Antibody Fv variants against T cell receptor alpha variable 9-1

Target, T cell receptor alpha variable 9-1: MNSSPGPAIALFLMFGGINGDSVVQTEGQVLPSEGDSLIVNCSYETTQYPSLFWYVQYPGEGPQLHLKAMKANDKGRNKGFEAMYRKETTSFHLEKDSVQESDSAVYFCALS

Starting Fv, with heavy and light chains each numbered sequentially: VH: QITLKESGPTLVKPTQTLTLTCTFSGFSLTTSGMRVSWIRQPPGKALEWLASIGWLGLKVYNPSLKSRLTVTKDTSKNQVVLTMTNMDPVDTATYYCARAYGTYIDYWGQGTLVTVSS VL: DIQMTQSPSSLSTSVGDRVTITCRASQDVDDDLAWYQQKPGKAPKLLIYDATSLQSGVASRFSGSGSGTDFTFTISSLQPEDVATYFCQQDRYYPFTFGQGTKLEIK

Co-folded model of the target and the binder:
């Protein structure tokens, strides 16, 4: 037993929208093994054209911006993670081809 | 292919509640990004958006009519229902349901004329 | 609410002519604008979405341009079956609003 799995924890976040309700739904792997691919789904509904965000909170730290996309078809990238702003499916899924132990954290999807 | 059809009464008396059902096929309201919208067109006037309901259940109403409108869905029956209270002759219009993809409408029902007459 | 103003309100022209219809939004709607065709007695049909994108199955003589507040819809060569009323709609801000329409006729 040499390496711990590099768990990523997907949290279910609910935000109130500006002048209208917004809904965010997240779903995905929470305990991937090091080297595995990772997908954490983020799906949303809103009456606005939002900007989309992933935040990360590493052990012992506060939340910080991980990646963002401001317009449809933009792609956010950081530390080998990617997320594509998909207007048609109303989604912003967080993906990484090969997770590392250093990726262990709590991840949050949000919109504004 | 993708179709939507409005059903309900064509004649309503003032003060009554209108209930319209949209029955659709060729898509599911459980599919990511899908929304169904209600739009009306008074005779000789512009189209007016009334309400939408989406695949995650978010309901949105035109603020000018919000107190009178309720939209619900039954995804197992491929139906969306609009209820509009306290009907008035100015509400006489053709009522459409339509599929919205994200925010834009790509398929419309044939429409149903609702006449409000005292 | 965002006002959508179309020009002209009606247009009469000949088969084969180029048709241009404009739509002005009272606020910046980026490229979140759609164009619809409504033939007499029929429901509207989507022609153009996101200001410039042609809907699948729509003839290539139809096109859209513009962004922000000023948008243009063009029929490159008018056909007899294009007799209809044309509407723009913004889908960026709640409530979604439509232009008053442009009635297109053939001389």
């Amino acid at each position: 037993m040499n390496s711990s799995p590099g768990p990523a924890i997907a949290l279910f976040l609910m935000f109130g929208g500006i002048n209208g309700d917004s809904v965010v739904q997240t779903e995905g792997q929470v305990l991937p093994s090091e080297g595995d691919s990772l997908i954490v789904n983020c799906s949303y509904e809103t009456t606005q054209y939002p900007s989309l965000f992933w935040y990360v909170q590493y052990p012992g730290e506060g939340p910080q911006l991980h990646l963002k996309a401001m317009k449809a078809n933009d792609k956010g990238r950081n530390k080998g993670f990617e997320a594509m702003y998909r207007k048609e499916t109303t989604s912003f899924h967080l993906e990484k081809d090969s997770v590392q132990e250093s990726d262990s954290a709590v991840y949050f999807c949000a919109l504004s | 292919q993708i179709t939507l059809k409005e059903s309900g009464p064509t004649l309503v008396k003032p003060t009554q509640t209108l209930t319209l059902t949209c029955t659709f096929s060729g898509f599911s309201l459980t599919t990511s990004g899908m929304r169904v919208s209600w739009i009306r067109q008074p005779p000789g006037k512009a189209l007016e958006w009334l309400a939408s309901i989406g695949w995650l259940g978010l309901k949105v109403y035109n603020p000018s009519l919000k107190s009178r409108l309720t939209v619900t869905k039954d995804t197992s029956k491929n139906q969306v229902v609009l209820t509009m209270t306290n009907m008035d002759p100015v509400d006489t219009a053709t009522y459409y349901c339509a599929r919205a993809y994200g925010t834009y409408i790509d398929y419309w029902g044939q429409g149903t004329l609702v006449t409000v007459s005292s | 609410d965002i006002q959508m103003t179309q020009s002209p309100s009606s247009l009469s022209t000949s088969v084969g002519d180029r048709v241009t219809i404009t739509c002005r939004a009272s606020q910046d709607v980026d490229d979140d604008l759609a164009w619809y065709q409504q033939k007499p007695g029929k429901a509207p049909k989507l022609l153009i979405y996101d200001a410039t994108s042609l809907q699948s199955g729509v003839a290539s003589r139809f096109s859209g341009s513009g962004s922000g507040t000023d948008f243009t819809f063009t029929i490159s060569s008018l056909q007899p079956e294009d007799v209809a009323t044309y509407f723009c709609q913004q889908d960026r801000y709640y409530p979604f609003t439509f232009g008053q329409g442009t009635k297109l006729e053939i001389k």

All structures and effects on binding described here came from computational prediction, and none was measured in the laboratory.

Design 1. The first replacement was L to M at heavy position 58, in CDR-H2, where leucine lay against target D21, V23, E45 and T46 and hydrogen-bonded to E45 through its backbone. It was predicted to weaken binding relative to the starting Fv, which remained the baseline. The variant could not be placed reliably, but flexible methionine may have filled this patch less snugly than branched leucine.

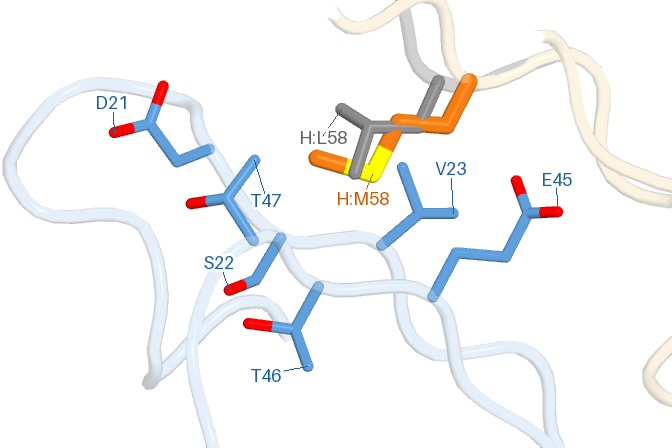
L (gray) to M (orange) at heavy position 58, with target residues including D21, V23, E45 and T46 in blue. Here and below, any dashes link polar atoms that lie close in one sampled model; the text follows the consensus of the predictions, so the two can differ.

Design 2. In CDR-L1, D to F at light position 32 replaced an aspartate that touched target Y49 and formed a salt bridge with target K87. Predicted binding was essentially unchanged, and the baseline was kept. Phenylalanine rested against both residues, so added nonpolar contact may have offset the lost charge pair.

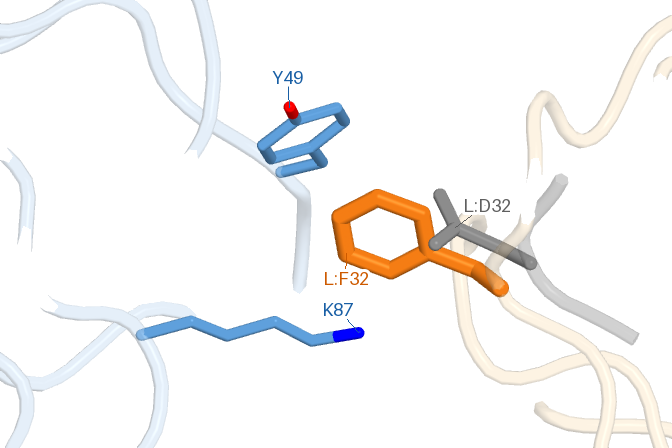
D to F at light position 32, with target Y49 and K87.

Design 3. Heavy G33, in CDR-H1, only grazed target E88, T89 and T90. The replacement G to Y at this position was computed to be unfavorable and was dropped. No dependable model of the complex emerged; a large ring may have lacked room beside this target loop.

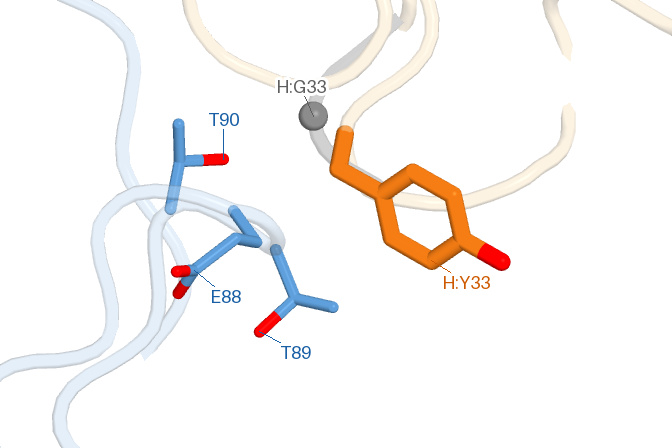
G to Y at heavy position 33, beside target E88, T89 and T90.

Design 4. L to W at heavy position 58 again removed the leucine contacting target D21, V23, E45 and T46. This design was a poorer predicted binder than the baseline, so leucine stayed. Its contacts were uncertain, but together with methionine, the result suggested that shape mattered here beyond hydrophobicity alone.

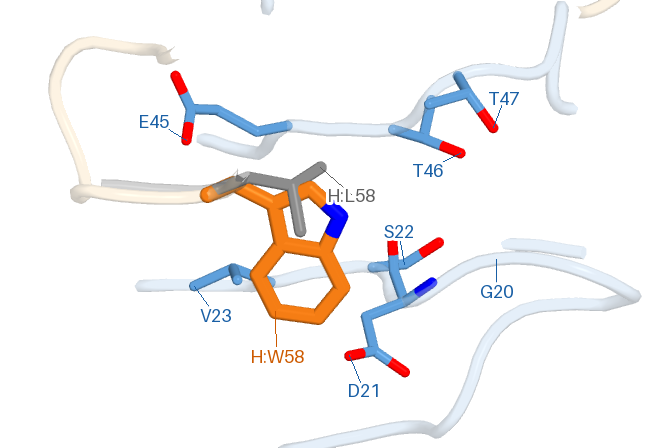
L to W at heavy position 58, overlaid on the baseline pose, with target G20 to V23 and E45 to T47.

Design 5. The replacement R to T at heavy position 35 shortened a CDR-H1 side chain in marginal contact with target E45. It was predicted to impair binding and was not retained. The binding geometry was unresolved, although losing a positive charge near the glutamate was a plausible cause.

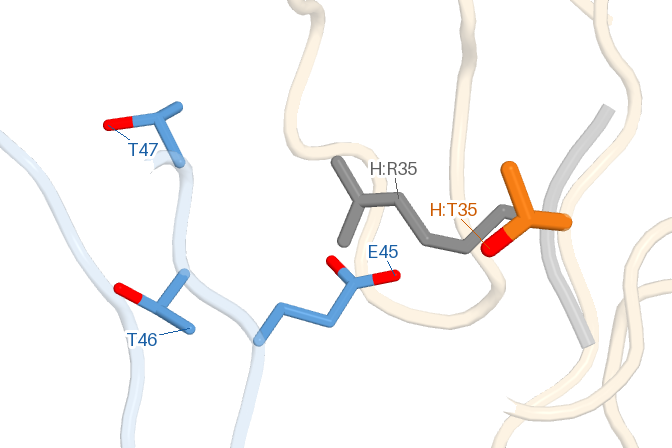
R to T at heavy position 35, with target E45, T46 and T47.

Design 6. In CDR-H3, G to N at heavy position 102 added a polar side chain where glycine had brushed target K87 and E88. The variant was expected to be a weaker binder, and the baseline stood. Its placement was unreliable, leaving crowding or reduced backbone freedom as tentative explanations.

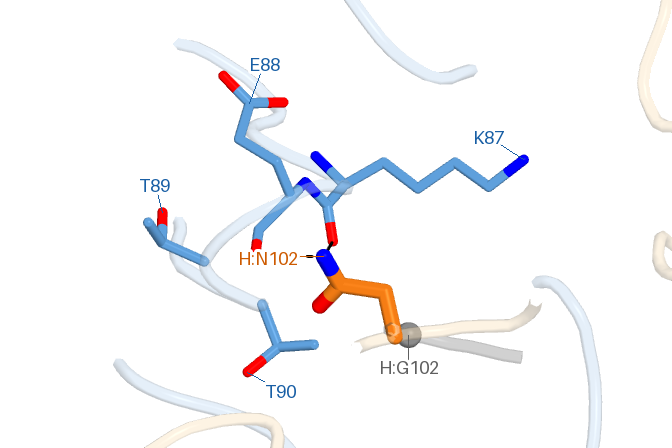
G to N at heavy position 102, near target K87 to T90.

Design 7. Light R92, in CDR-L3, leaned on target Y49. Its replacement, R to W, gave a poorer predicted binder and was set aside. The model was too uncertain to show why an aromatic side chain did not suit the neighboring tyrosine.

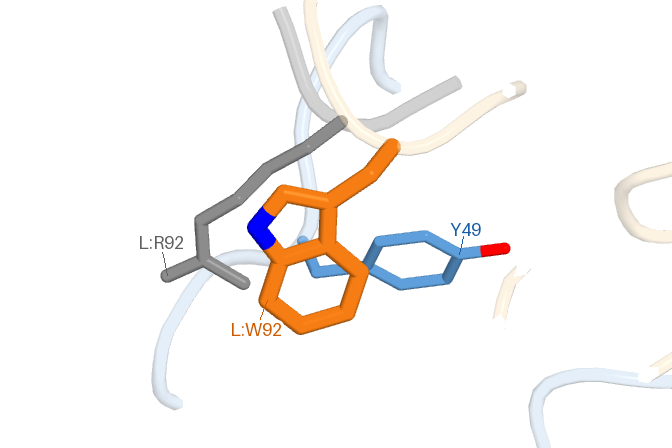
R to W at light position 92, with target Y49.

Design 8. G to L at heavy position 57 altered a CDR-H2 residue whose backbone hydrogen-bonded to target E45. The replacement was computed to be unfavorable, and glycine was kept. New contacts could not be assigned with confidence. Glycine tolerates backbone angles that leucine does not, which may have helped the loop present itself to the glutamate.

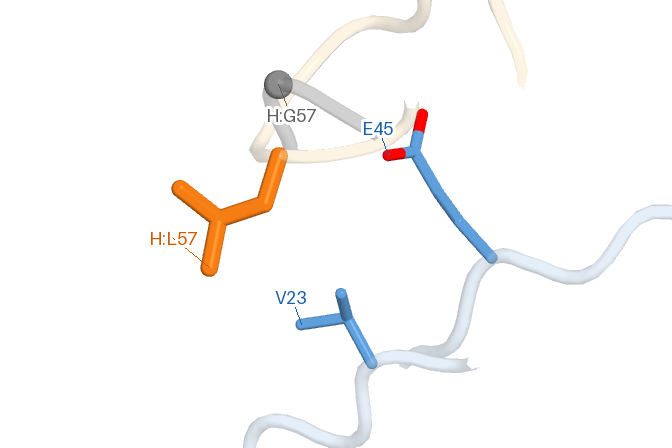
G to L at heavy position 57, overlaid on the baseline pose, with target V23 and E45.

Design 9. W to F at heavy position 55 replaced a CDR-H2 tryptophan that lay against target S43 and E45, hydrogen-bonded to target T90 and engaged E45 through its backbone. This was predicted to strengthen binding greatly, and the design became the baseline. Phenylalanine kept those contacts except the bond to T90. Elsewhere, heavy S32 gained a hydrogen bond to target S43, while heavy G33 and G102 formed backbone-to-backbone hydrogen bonds with target T89 and E88, respectively. The smaller ring probably let the neighboring loops settle closer to the target.

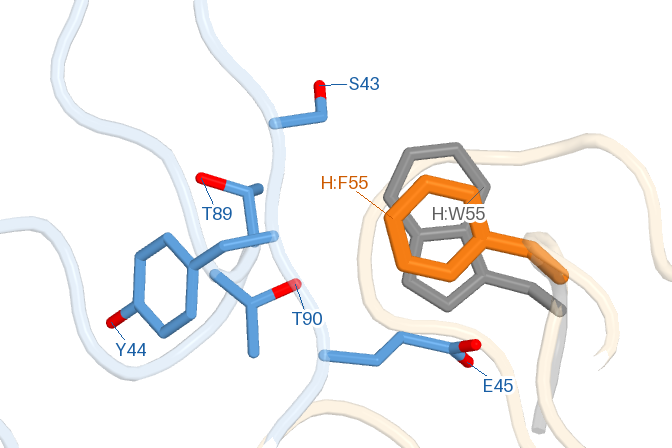
W to F at heavy position 55, with target S43, Y44, E45, T89 and T90.

Design 10. Heavy G102 now shared a main-chain hydrogen bond with target E88. With G to Y at this position, the design was expected to be a far weaker binder and was discarded. No trustworthy arrangement was obtained, but a bulky ring could have prevented the close approach that this bond required.

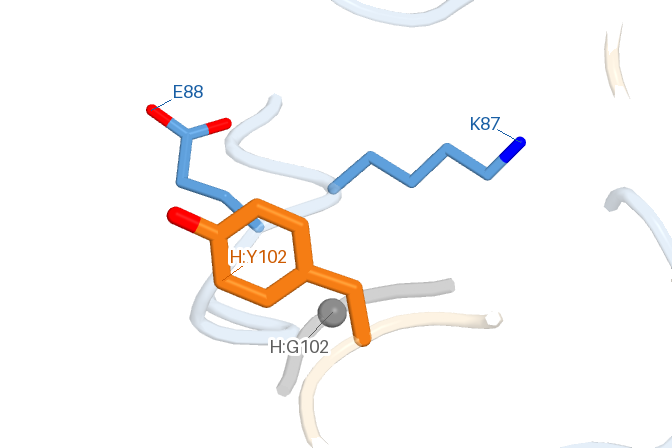
G to Y at heavy position 102, beside target K87 and E88.

Design 11. The replacement Y to R at heavy position 104 changed a CDR-H3 residue with no consistent target contact. It was predicted to improve binding and joined heavy F55 in the baseline. Arginine formed a salt bridge with target E88; heavy R35 also gained one with target E45, while heavy T103 lost contact with target K87. Better pairing with the target's acidic side chains likely outweighed that loss.

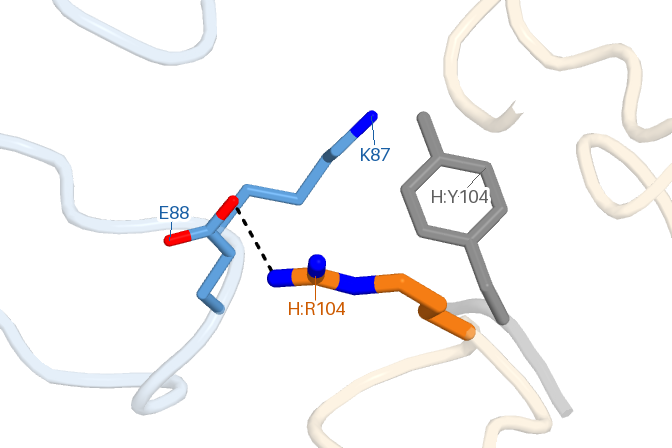
Y to R at heavy position 104, with target K87 and E88.

Design 12. R to V at heavy position 35 replaced the arginine now salt-bridged to target E45. The result was a poorer predicted binder, leaving the baseline unchanged. Valine scarcely reached the glutamate. Like threonine, it was short and uncharged, which suggested that this site favored a long, positive side chain.

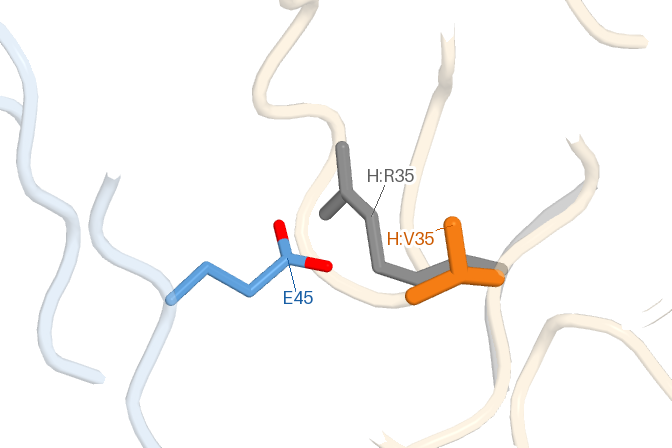
R to V at heavy position 35, with target E45.

Design 13. R to W at light position 92 was tried on the updated baseline, in which arginine still contacted target Y49. It was predicted to weaken binding and was not carried forward. Tryptophan also lay against Y49, but the salt bridge between heavy R35 and target E45 disappeared. The rigid ring may have shifted how the Fv sat, at a cost to the other chain.

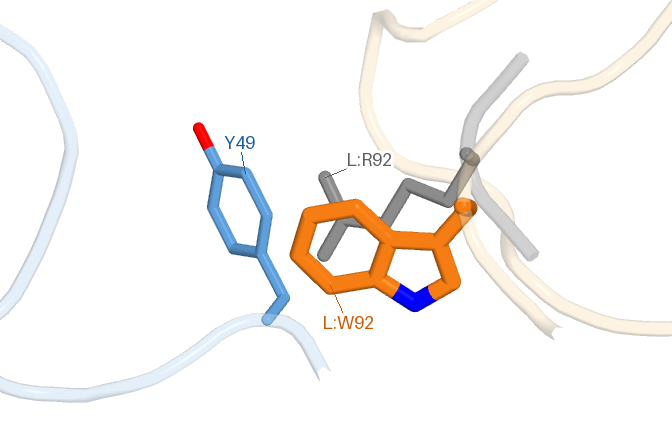
R to W at light position 92, beside target Y49.

Design 14. In CDR-H1, S to H at heavy position 32 replaced a serine that touched target T89 and hydrogen-bonded to its backbone. This was computed to be unfavorable, so serine remained. Histidine hydrogen-bonded to target S43 but gave up the T89 contacts, suggesting that a small hydroxyl side chain fitted better against that loop.

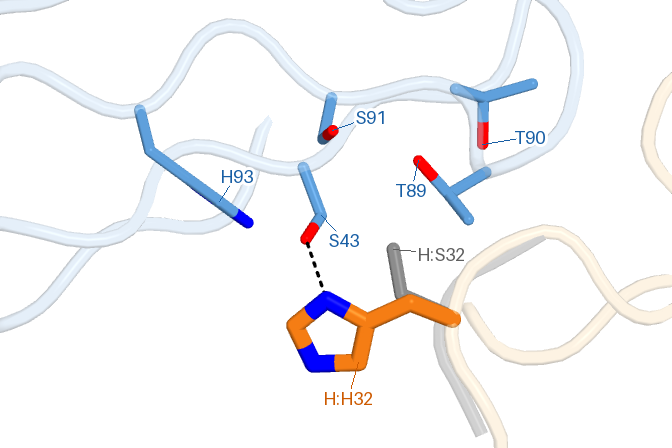
S to H at heavy position 32, with target S43, T89, T90, S91 and H93.

Design 15. F to M at heavy position 55 removed the ring resting on target S43 and E45. The design was expected to be a weaker binder than the baseline, and phenylalanine was retained. Methionine preserved the backbone hydrogen bond to E45 but not the packing, although the heavy G33 backbone gained a bond to target T90. The site apparently preferred a flat ring smaller than tryptophan's.

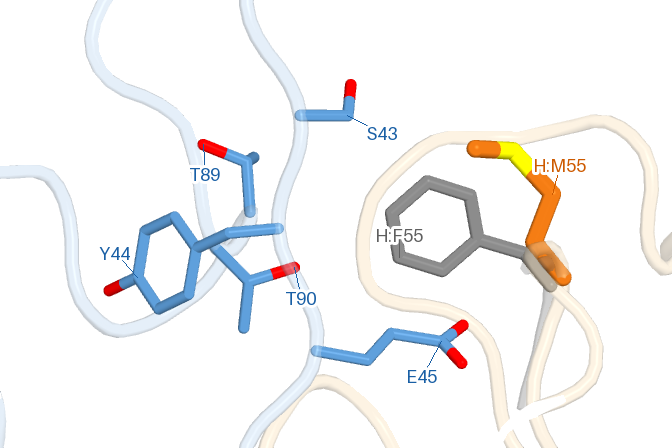
F to M at heavy position 55, with target S43, Y44, E45, T89 and T90.

Design 16. G to L at heavy position 102 replaced the glycine whose backbone bonded to that of target E88. It was predicted to impair binding, and the baseline held. Leucine made only glancing contact with target K87 and T90. Heavy L58 gained contact with target S22, and heavy Y101 bonded to the target E88 backbone. However, heavy G33 lost its bond to target T89, heavy F55 its contact with target S43, and light D32 its salt bridge with target K87. As with asparagine and tyrosine, the added side chain probably disturbed a close fit.

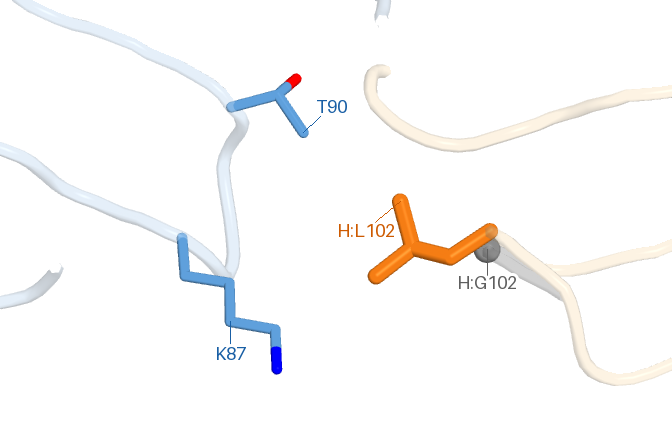
G to L at heavy position 102, with the baseline overlaid on the variant's pose beside target K87 and T90.

Design 17. Y to R at heavy position 101 replaced a CDR-H3 tyrosine lying against target E88 and T89. The replacement was computed to be favorable and entered the baseline. Arginine only skimmed E88, and heavy L56 lost contact with target S43, so the contacts did not explain the gain. Longer-range attraction to the glutamate was one possibility.

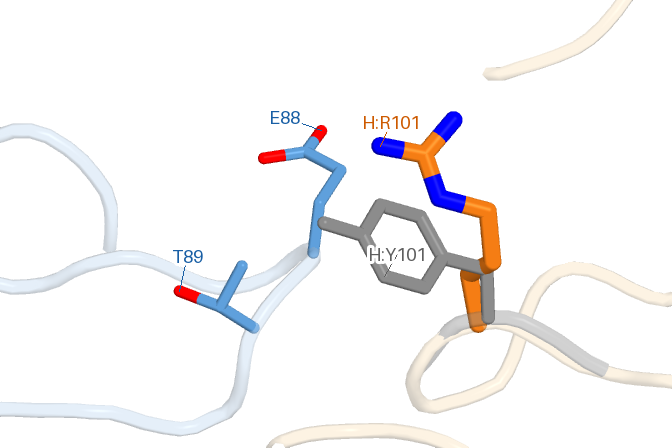
Y to R at heavy position 101, with target E88 and T89.

Design 17 was the best overall and a far better predicted binder than the starting Fv, with a confidently modelled interface. It combined W to F at position 55, Y to R at position 101 and Y to R at position 104, all in the heavy chain.

Final sequence: VH: QITLKESGPTLVKPTQTLTLTCTFSGFSLTTSGMRVSWIRQPPGKALEWLASIGFLGLKVYNPSLKSRLTVTKDTSKNQVVLTMTNMDPVDTATYYCARARGTRIDYWGQGTLVTVSS VL: DIQMTQSPSSLSTSVGDRVTITCRASQDVDDDLAWYQQKPGKAPKLLIYDATSLQSGVASRFSGSGSGTDFTFTISSLQPEDVATYFCQQDRYYPFTFGQGTKLEIK

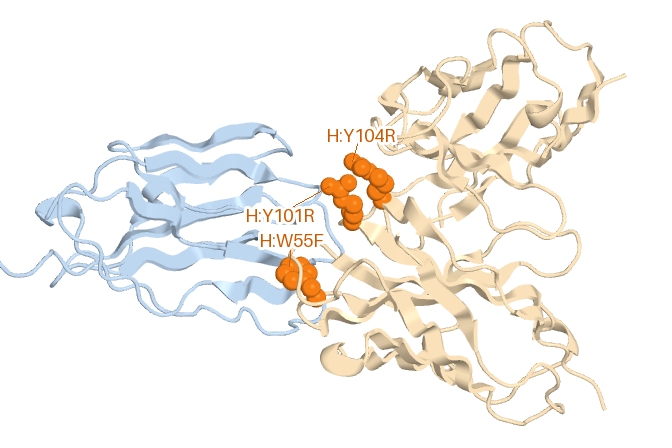
The whole final complex, with the target in pale blue, the binder in pale orange and side chains differing from the start as orange spheres.

The predictions favored a binder that surrounded target E45 and closely approached the target loop from K87 to T90. The backbone of heavy positions 55 to 58 hydrogen-bonded to E45, while heavy L56 and L58 covered the surface around target V23. This stretch did best with a compact aromatic ring at heavy 55, glycine at heavy 57 and leucine at heavy 58. Beside the target loop, small residues were preferred: serine at heavy 32 and glycine at heavy 33 and 102, probably because they allowed access to the target backbone.

Around this core, the predictions favored complementary charge, with arginine at heavy 35 for target E45 and at heavy 104 for target E88. Arginine was also preferred at heavy 101, without a clear partner. Light D32 and D50 paired with target K87, although light 32 tolerated phenylalanine and light D50 sat near the like charge of target E88. Heavy V60 and light Y94 contacted target T47, and light R92 contacted target Y49.

For predicted binding, the replacements to avoid were those that added bulk at heavy 32, 33, 57 or 102, removed the charge at heavy 35, put methionine or tryptophan at heavy 55 or 58, or put tryptophan at light 92.